Researcher: The starting design is a nanobody against a toxin from Alteromonadales, possibly just one domain of it.

Target sequence: MSEYTLSNRAVDDLTRIYQYTVADFGIEQADAYLNGMQECFNLLASKPKIANNVTDIRAGYLRYLYRKHSIFFKVRTKDIFIVRVLHQQMKYELHLTS

Starting nanobody: QVQLQESGGGLVQAGGSLRLSCAASRSNIVFPRMNWYRQPPGMQRELVATINILGIRDYADSVKGRFTISRDRARNTVYLQMNSLKPEDTGVYYCNAERYDYDSGSGYEYWGQGTQVTVSS

Structure prediction before any mutation:
């Protein structure tokens, strides 16, 4: 079974997503959304090829859309590394260059 | 206005188990991190375990393999399963929750009143 690792910024991204979702949709919907996102991370760890390359922004990065958020990650020797989780409407290049 | 209430403490023989619970008085507040601390008799309060909203956990070396922290996000509740208890685990166990307000940039920290755990030899 392949593993995933979250960057510190991705942890912060997910925390903020949860807070906003609680405010907009309530805690039960926010909990379900976060659980689905974590299941998606497990899927990407096992089958990273289902994601799209974003080589025009950053070499080696993959992007997968989960509902309203794009998951950006890299494949490493023993895991995938989740770099950011950004709303689908955000300008990705400003958030991936750091 | 936010209150944390611990429960599940008590007296137990060495080798035994206890399960601590901590519930927040308001379920609509998000706590990015919730923690368990303990204060042994005559000693300073020390961190025992931490868990974030993603379920990522960390433990003090002295409890690894024996204690398990978990949380129920929807109920704003955190748990500490304590197995293979030793006399040195005796102390008052405190629940702690961290909140960060991204709009104001302010961080907040809340403490429970504590629950006594006594492990007899």

Numbering runs sequentially along each chain, not by an antibody scheme. How does the binder sit?

Modeller: Every structure and outcome here is computed, and none is measured. The binder lies across a helical face of the target. In CDR1, Val30 rests on target Tyr18, Gln19 and Val22, and Pro32 on target Thr15. In CDR2, Ile53 meets target Thr15 and Tyr18, while Leu54 lies against target Val11, Leu14 and Leu34 and makes a backbone hydrogen bond to Gln38.

Framework Arg73 touches target Tyr18 and Leu34, forms a salt bridge with Asp31 and hydrogen-bonds to Asn35. In CDR3, Tyr100 makes a backbone hydrogen bond to target Gln19, and Tyr102 bonds to target Asp12 while leaning on Arg16 and Gln19. This design is the first parent, meaning the best so far, on which each variant is built.

Researcher: Does the V30Q, I53N, Y102D variant outperform the parent at binding?

Modeller: No, it is predicted to underperform badly, with no reliable pose. Nonpolar contacts around target Tyr18 pass to polar side chains, and Asp102 would bring negative charge near target Asp12. Any of these could be responsible.

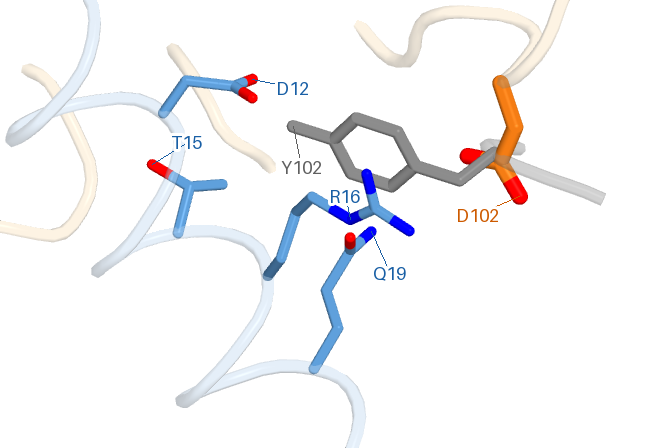
Y102D laid onto the parent's pose by target Asp12, Thr15, Arg16 and Gln19, with the old side chain gray, the new orange and target residues blue. In every panel, a dashed line is a polar contact in that particular model; the text follows the consensus of the predictions, so the two can differ.

Researcher: How should L54M, R57P, Y102F rank against the parent?

Modeller: Above it in predicted binding, so all three carry forward. Met54 keeps target Leu14, Leu34 and the Gln38 bond, gives up Val11 and reaches Leu6 and Phe41. Its long, flexible side chain plausibly suits this hydrophobic patch. Phe102 lacks the hydroxyl for target Asp12 but rests on Thr15, Arg16 and Gln19. Position 57 in CDR2 makes no lasting contact either way. The credit belongs to the set.

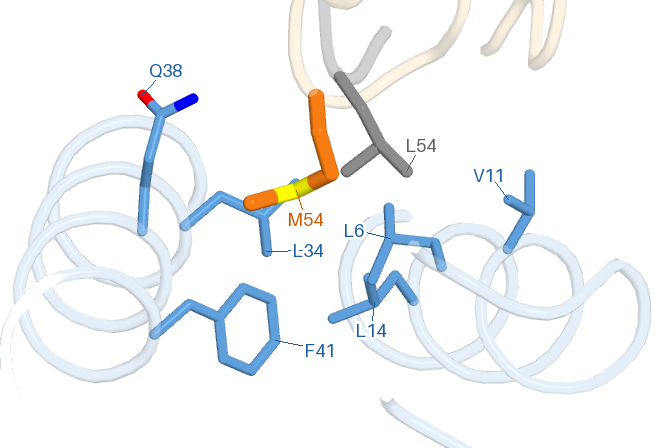
L54M among target Leu6, Val11, Leu14, Leu34, Gln38 and Phe41.

Researcher: Is V30T, I56T, F102Y harmful or helpful?

Modeller: Neither, apparently: predicted binding is about the same, and the parent stays. Thr30 adds target Thr15, and Tyr102 recovers the bond to target Asp12 but leaves Phe102's contacts behind. In CDR2, Ile56 lies on target Tyr4 and Leu6, whereas the smaller Thr56 only grazes Tyr4. Gains and losses may cancel.

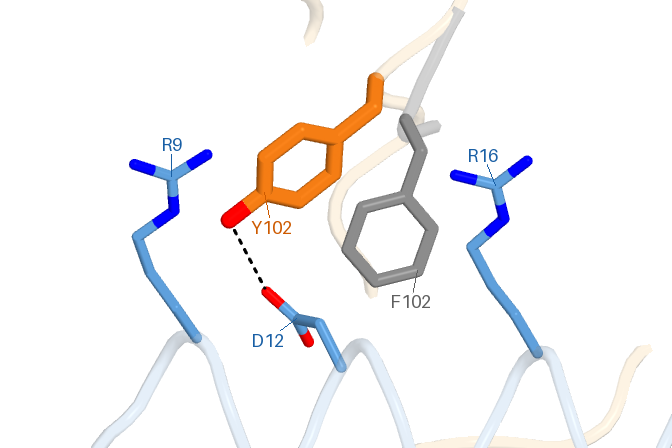
F102Y near target Arg9, Asp12 and Arg16, with the parent laid onto the variant's pose.

Researcher: Does V30T, P32I, S106R outperform the parent?

Modeller: No, its predicted binding is far worse. Thr30 still meets target Tyr18 and Gln19, Ile32 still meets target Thr15, and position 106 in CDR3 stays free of the target. The contacts don't explain the drop, though proline's rigid ring may help shape CDR1.

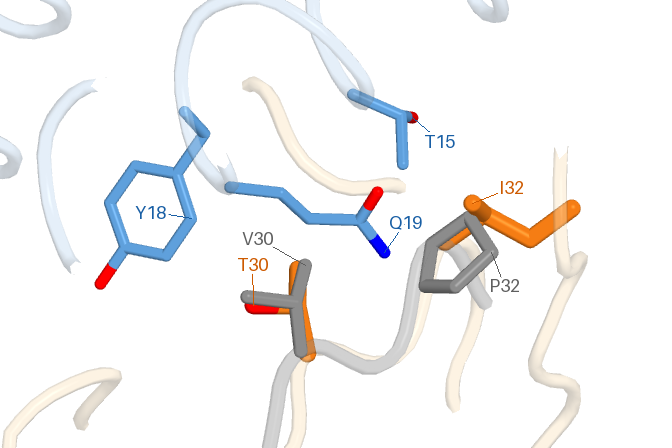
V30T and P32I beside target Thr15, Tyr18 and Gln19.

Researcher: Where should S27N, P32T, I53R rank?

Modeller: Far below the parent in the predictions, without a dependable pose. Ser27 in CDR1 only brushes target Ile27, so the other substitutions are likelier suspects. One removes the proline on target Thr15, and the other replaces a compact hydrophobe on target Tyr18 with a long, charged chain.

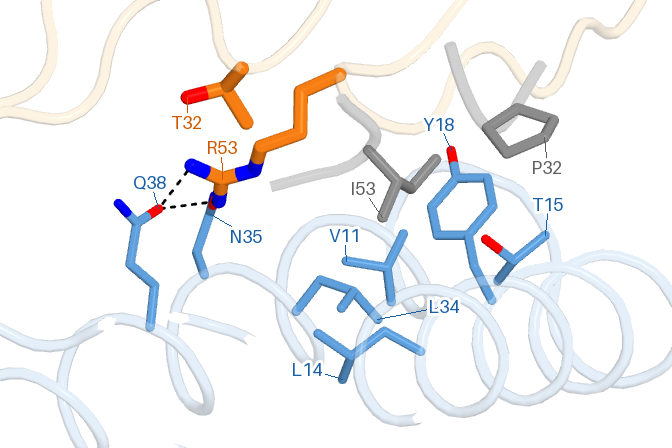
I53R and P32T with target Val11, Leu14, Thr15, Tyr18, Leu34, Asn35 and Gln38.

Researcher: Is M54Q with F102H harmful or helpful?

Modeller: Very harmful to predicted binding, and no convincing pose emerges. Glutamine is about methionine's length, but its amide would be poorly satisfied among target Leu6, Leu14, Leu34 and Phe41. Histidine also makes the ring by target Arg16 more polar, so the blame can't be separated.

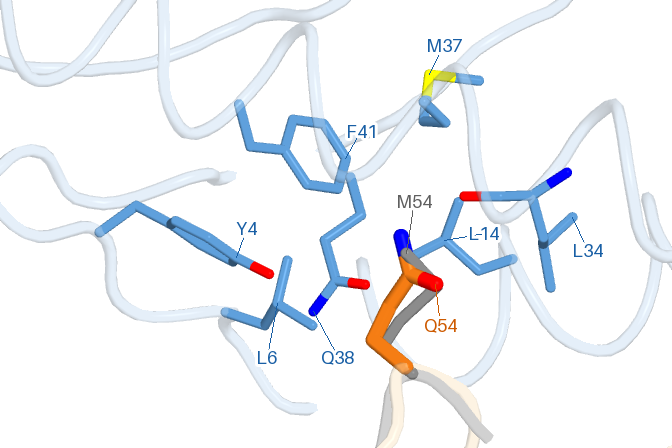
M54Q with target Tyr4, Leu6, Leu14, Leu34, Met37, Gln38 and Phe41.

Researcher: Does V30T, N52D, I56N outperform the parent?

Modeller: Yes, it is predicted to bind better and becomes the parent. Thr30 adds target Thr15 to Tyr18 and Gln19. Asn56 gives up packing on target Leu6 but hydrogen-bonds to Tyr4, suggesting that this strand welcomes a polar partner. Asp52 in CDR2, like the asparagine, only skims target Leu6 and Val11.

Elsewhere, binder Arg33 in CDR1 gains a hydrogen bond to target Asn8, Met54 reaches target Met37, and Phe102 loses steady contact. V30T also appears in variants that don't improve, so it can't simply take the credit.

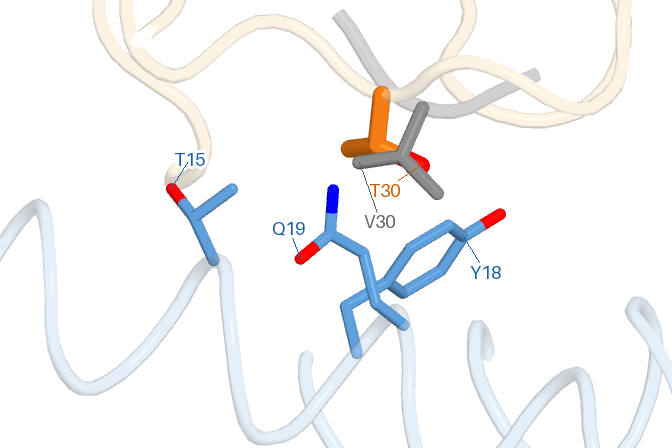
V30T against target Thr15, Tyr18 and Gln19.

Researcher: How should I53K with F102Q rank?

Modeller: Far below the parent in predicted binding, with no trustworthy pose. Phe102 has little contact to lose. Ile53 sits lightly by target Val11, Leu14, Thr15 and Leu34, largely nonpolar surroundings where lysine's charge is probably costly.

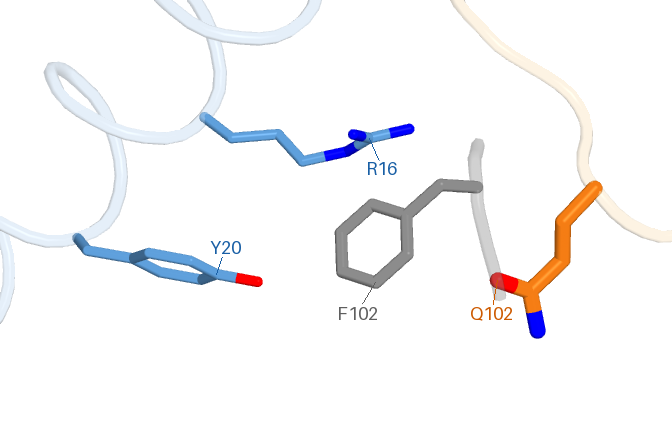
F102Q laid onto the parent's pose near target Arg16 and Tyr20.

Researcher: Is P32S, R33H, F102R harmful or helpful?

Modeller: Harmful, apparently, as predicted binding is worse. Ser32 only grazes target Val11 and Thr15, and the shorter His33 loses the bond to target Asn8. Arg102, replacing a disengaged ring, puts positive charge near target Arg16, where repulsion may add to the cost.

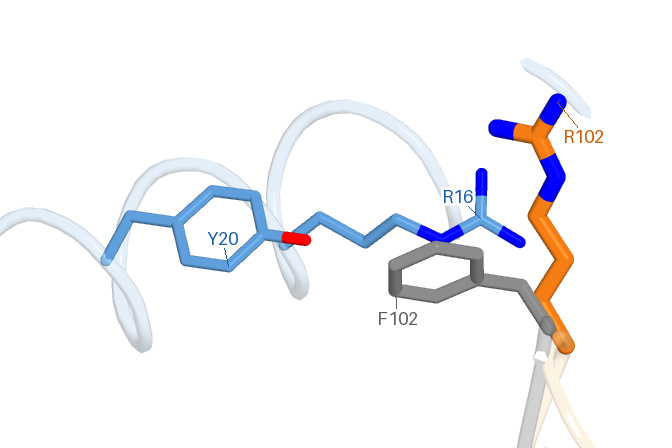
F102R near target Arg16 and Tyr20.

Researcher: Does D52N, M54L, F102G outperform the parent?

Modeller: No, it is predicted to underperform by a wide margin. Leu54 keeps most of the hydrophobic patch and adds target Tyr4, but loses Met37 and the backbone bond to Gln38. Binder Arg73 also loses its hydrogen bonds to target Asn35 and the Asp31 backbone. Asn52 and Gly102 make only faint contact. Branched leucine may seat the loop differently, though it isn't changed alone.

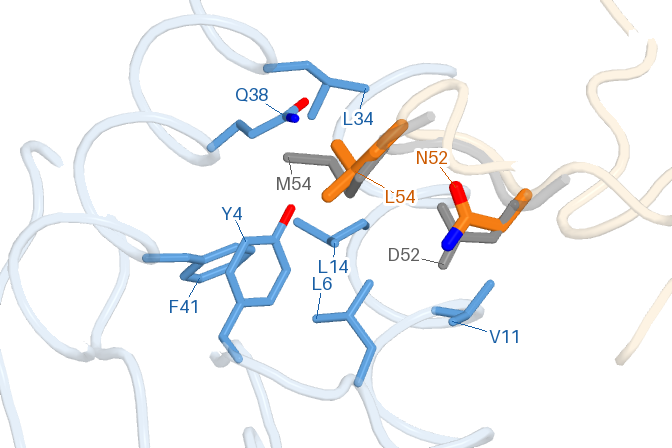
M54L and D52N with target Tyr4, Leu6, Val11, Leu14, Leu34, Gln38 and Phe41.

Researcher: Where should T30S, D52E, I53L rank?

Modeller: Far below the parent, by prediction. The pose shifts: Ser30 trades target Thr15 and Gln19 for Val22, Leu53 settles on target Tyr18 and Leu34, and Glu52 just brushes target Val11. The bonds to target Asn8 and Tyr4 disappear, as does the Met37 contact. These substitutions look conservative, so exact shape seems to matter.

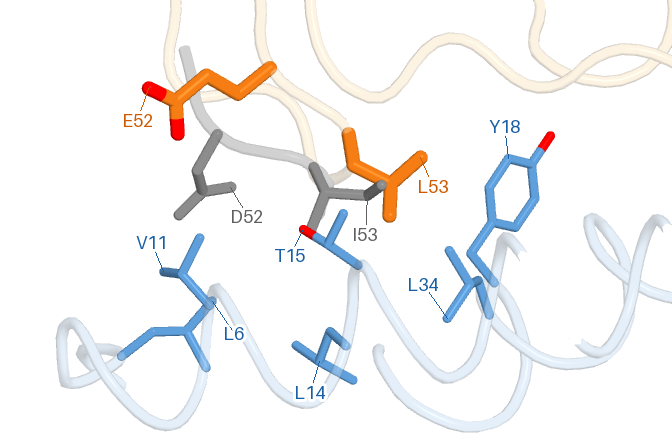
I53L and D52E with target Leu6, Val11, Leu14, Thr15, Tyr18 and Leu34.

Researcher: Is R33S with N56P harmful or helpful?

Modeller: Severely harmful in the predictions, which find no reliable pose. Serine is probably too short to replace arginine at target Asn8. Proline lacks asparagine's amide for target Tyr4 and may also distort CDR2.

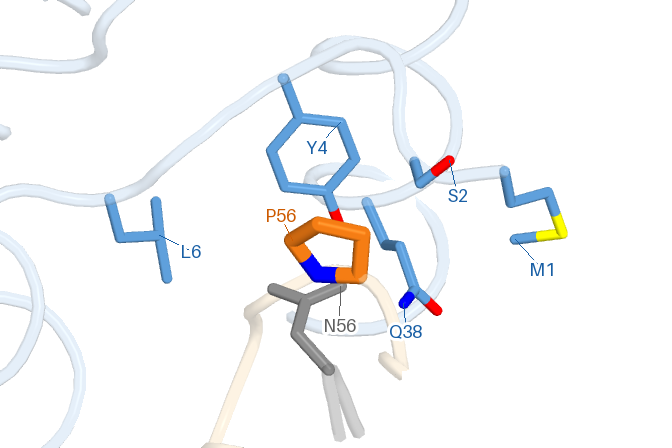
N56P near target Met1, Ser2, Tyr4, Leu6 and Gln38.

Researcher: Does D52T, M54Q, F102I outperform the parent?

Modeller: No, its predicted binding is much worse, and its placement is uncertain. Asp52 and Phe102 make little contact, whereas Met54 fills the patch around target Leu14 and Phe41. Glutamine there accompanies a steep fall again, with different companions, which strengthens the case for a nonpolar side chain.

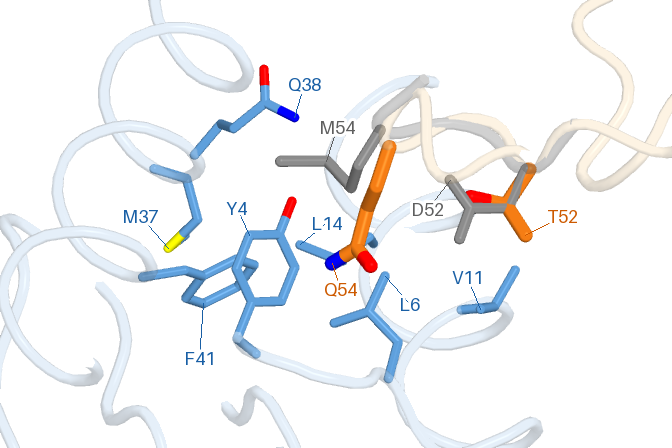
M54Q and D52T laid onto the parent's pose with target Tyr4, Leu6, Val11, Leu14, Met37, Gln38 and Phe41.

Researcher: How should P32L, R33Q, F102G rank?

Modeller: Far below the parent in predicted binding, with no settled pose. It removes both the proline on target Thr15 and the arginine bonded to target Asn8. Phe102 has no steady contact, although glycine could loosen CDR3.

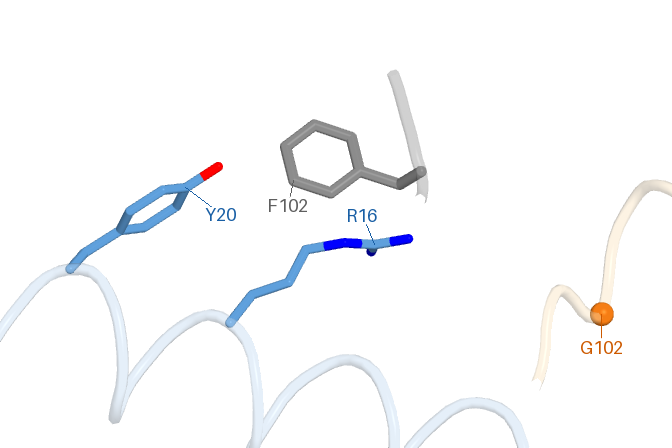
F102G laid onto the parent's pose near target Arg16 and Tyr20.

Researcher: Is Y100K with F102I harmful or helpful?

Modeller: Helpful, apparently: predicted binding improves, and this becomes the parent. Neither aromatic residue holds the target steadily in the preceding design. Now Lys100 forms a salt bridge with target Asp12, and Ile102 rests on target Arg16 and Tyr20, whose aliphatic stem and ring can suit a hydrophobe. Binder Ile53 also firms up against target Leu14. Re-engaging CDR3 is a plausible reason, with neither substitution isolated.

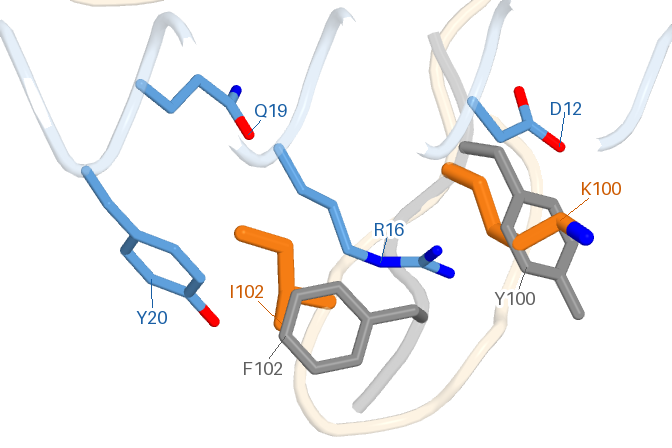
F102I and Y100K with target Asp12, Arg16, Gln19 and Tyr20.

Researcher: Does T30A, R33L, I102Y outperform the parent?

Modeller: No, it is predicted to bind far worse. Ala30 trades target Thr15 for Val22, and Leu33 loses target Asn8 and Val11. Tyr102 leaves target Tyr20 but bonds to Asp12 and touches Thr15, Arg16 and Gln19. Meanwhile Met54 loses target Met37 and the Gln38 bond. The new CDR3 contacts seem unable to offset those losses.

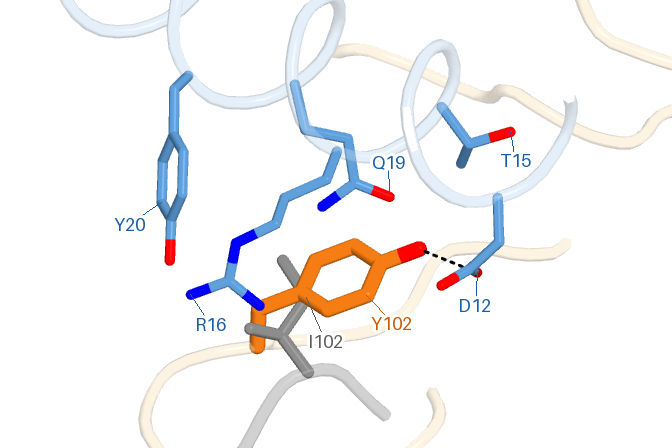
I102Y with target Asp12, Thr15, Arg16, Gln19 and Tyr20.

Researcher: Where should T30R, P32H, N56Y rank?

Modeller: Far below the parent in the predictions, without a credible pose. Bulky side chains replace small ones against target Thr15, Tyr18 and Gln19, and a large ring replaces the amide bonded to target Tyr4. Crowding is a reasonable guess.

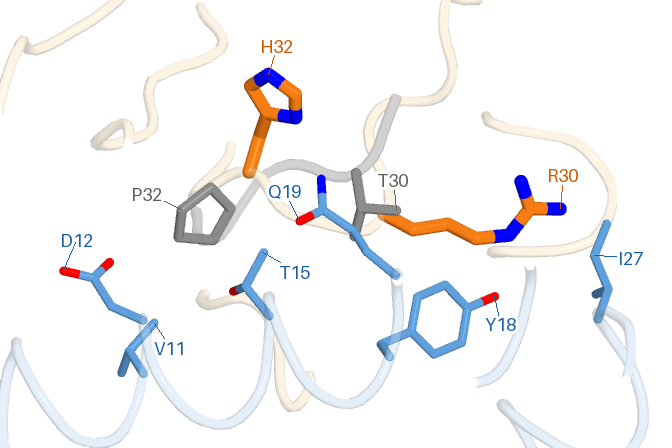
T30R and P32H laid onto the parent's pose with target Val11, Asp12, Thr15, Tyr18, Gln19 and Ile27.

Researcher: Is F31D with N56D harmful or helpful?

Modeller: Very harmful to predicted binding, again leaving no dependable pose. Phe31 in CDR1 only grazes target Thr15, but may support its own loop. Asp56 keeps asparagine's shape while adding charge and losing a hydrogen-bond donor beside target Tyr4. Either could matter.

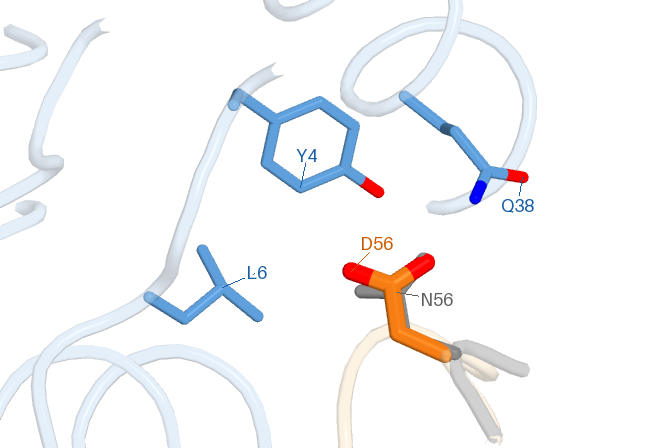
N56D laid onto the parent's pose near target Tyr4, Leu6 and Gln38.

Researcher: Which design is best overall?

Modeller: The Y100K, F102I variant. Relative to the start it carries V30T, N52D, L54M, I56N, R57P, Y100K and Y102I. Its predicted binding is far better than the starting design's, and the modelled interface is confident.

Final sequence: QVQLQESGGGLVQAGGSLRLSCAASRSNITFPRMNWYRQPPGMQRELVATIDIMGNPDYADSVKGRFTISRDRARNTVYLQMNSLKPEDTGVYYCNAERKDIDSGSGYEYWGQGTQVTVSS

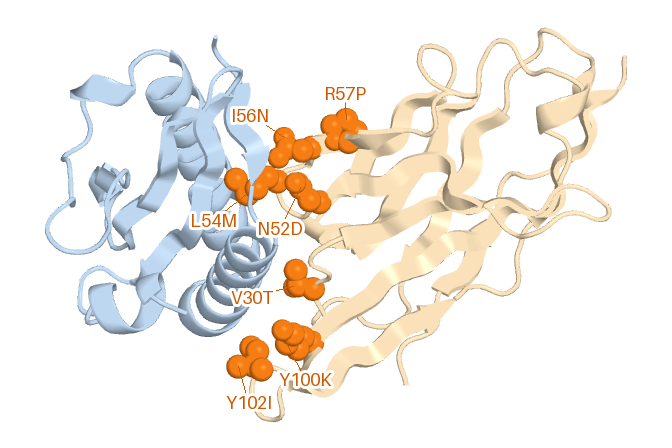
The final complex, with the target pale blue, the binder pale orange and side chains that differ from the start as orange spheres.

Researcher: What does this target want from a binder?

Modeller: The predictions favor a hydrophobic centre with well-placed polar contacts around it. At the centre, flexible Met54 lies among target Leu6, Leu14, Leu34, Met37 and Phe41 and holds a backbone bond to Gln38. Beside it, Ile53 covers target Leu14, Thr15, Tyr18 and Leu34. Compact Thr30 and Pro32 fit the helix around target Thr15.

Around these, the predictions favor Arg33 reaching target Asn8, neutral Asn56 bonding to target Tyr4, Lys100 pairing with target Asp12, and nonpolar Ile102 on target Arg16 and Tyr20. Framework Arg73, never substituted, holds target Asp31 and Asn35.

They disfavor polar or charged side chains at binder positions 53 and 54, replacing Pro32 or Arg33, bulk at 30, and charge at 102. Even leucine at 53 or 54 appears in much poorer variants of their parent. Because every variant combines substitutions, these preferences are inferences from recurring patterns.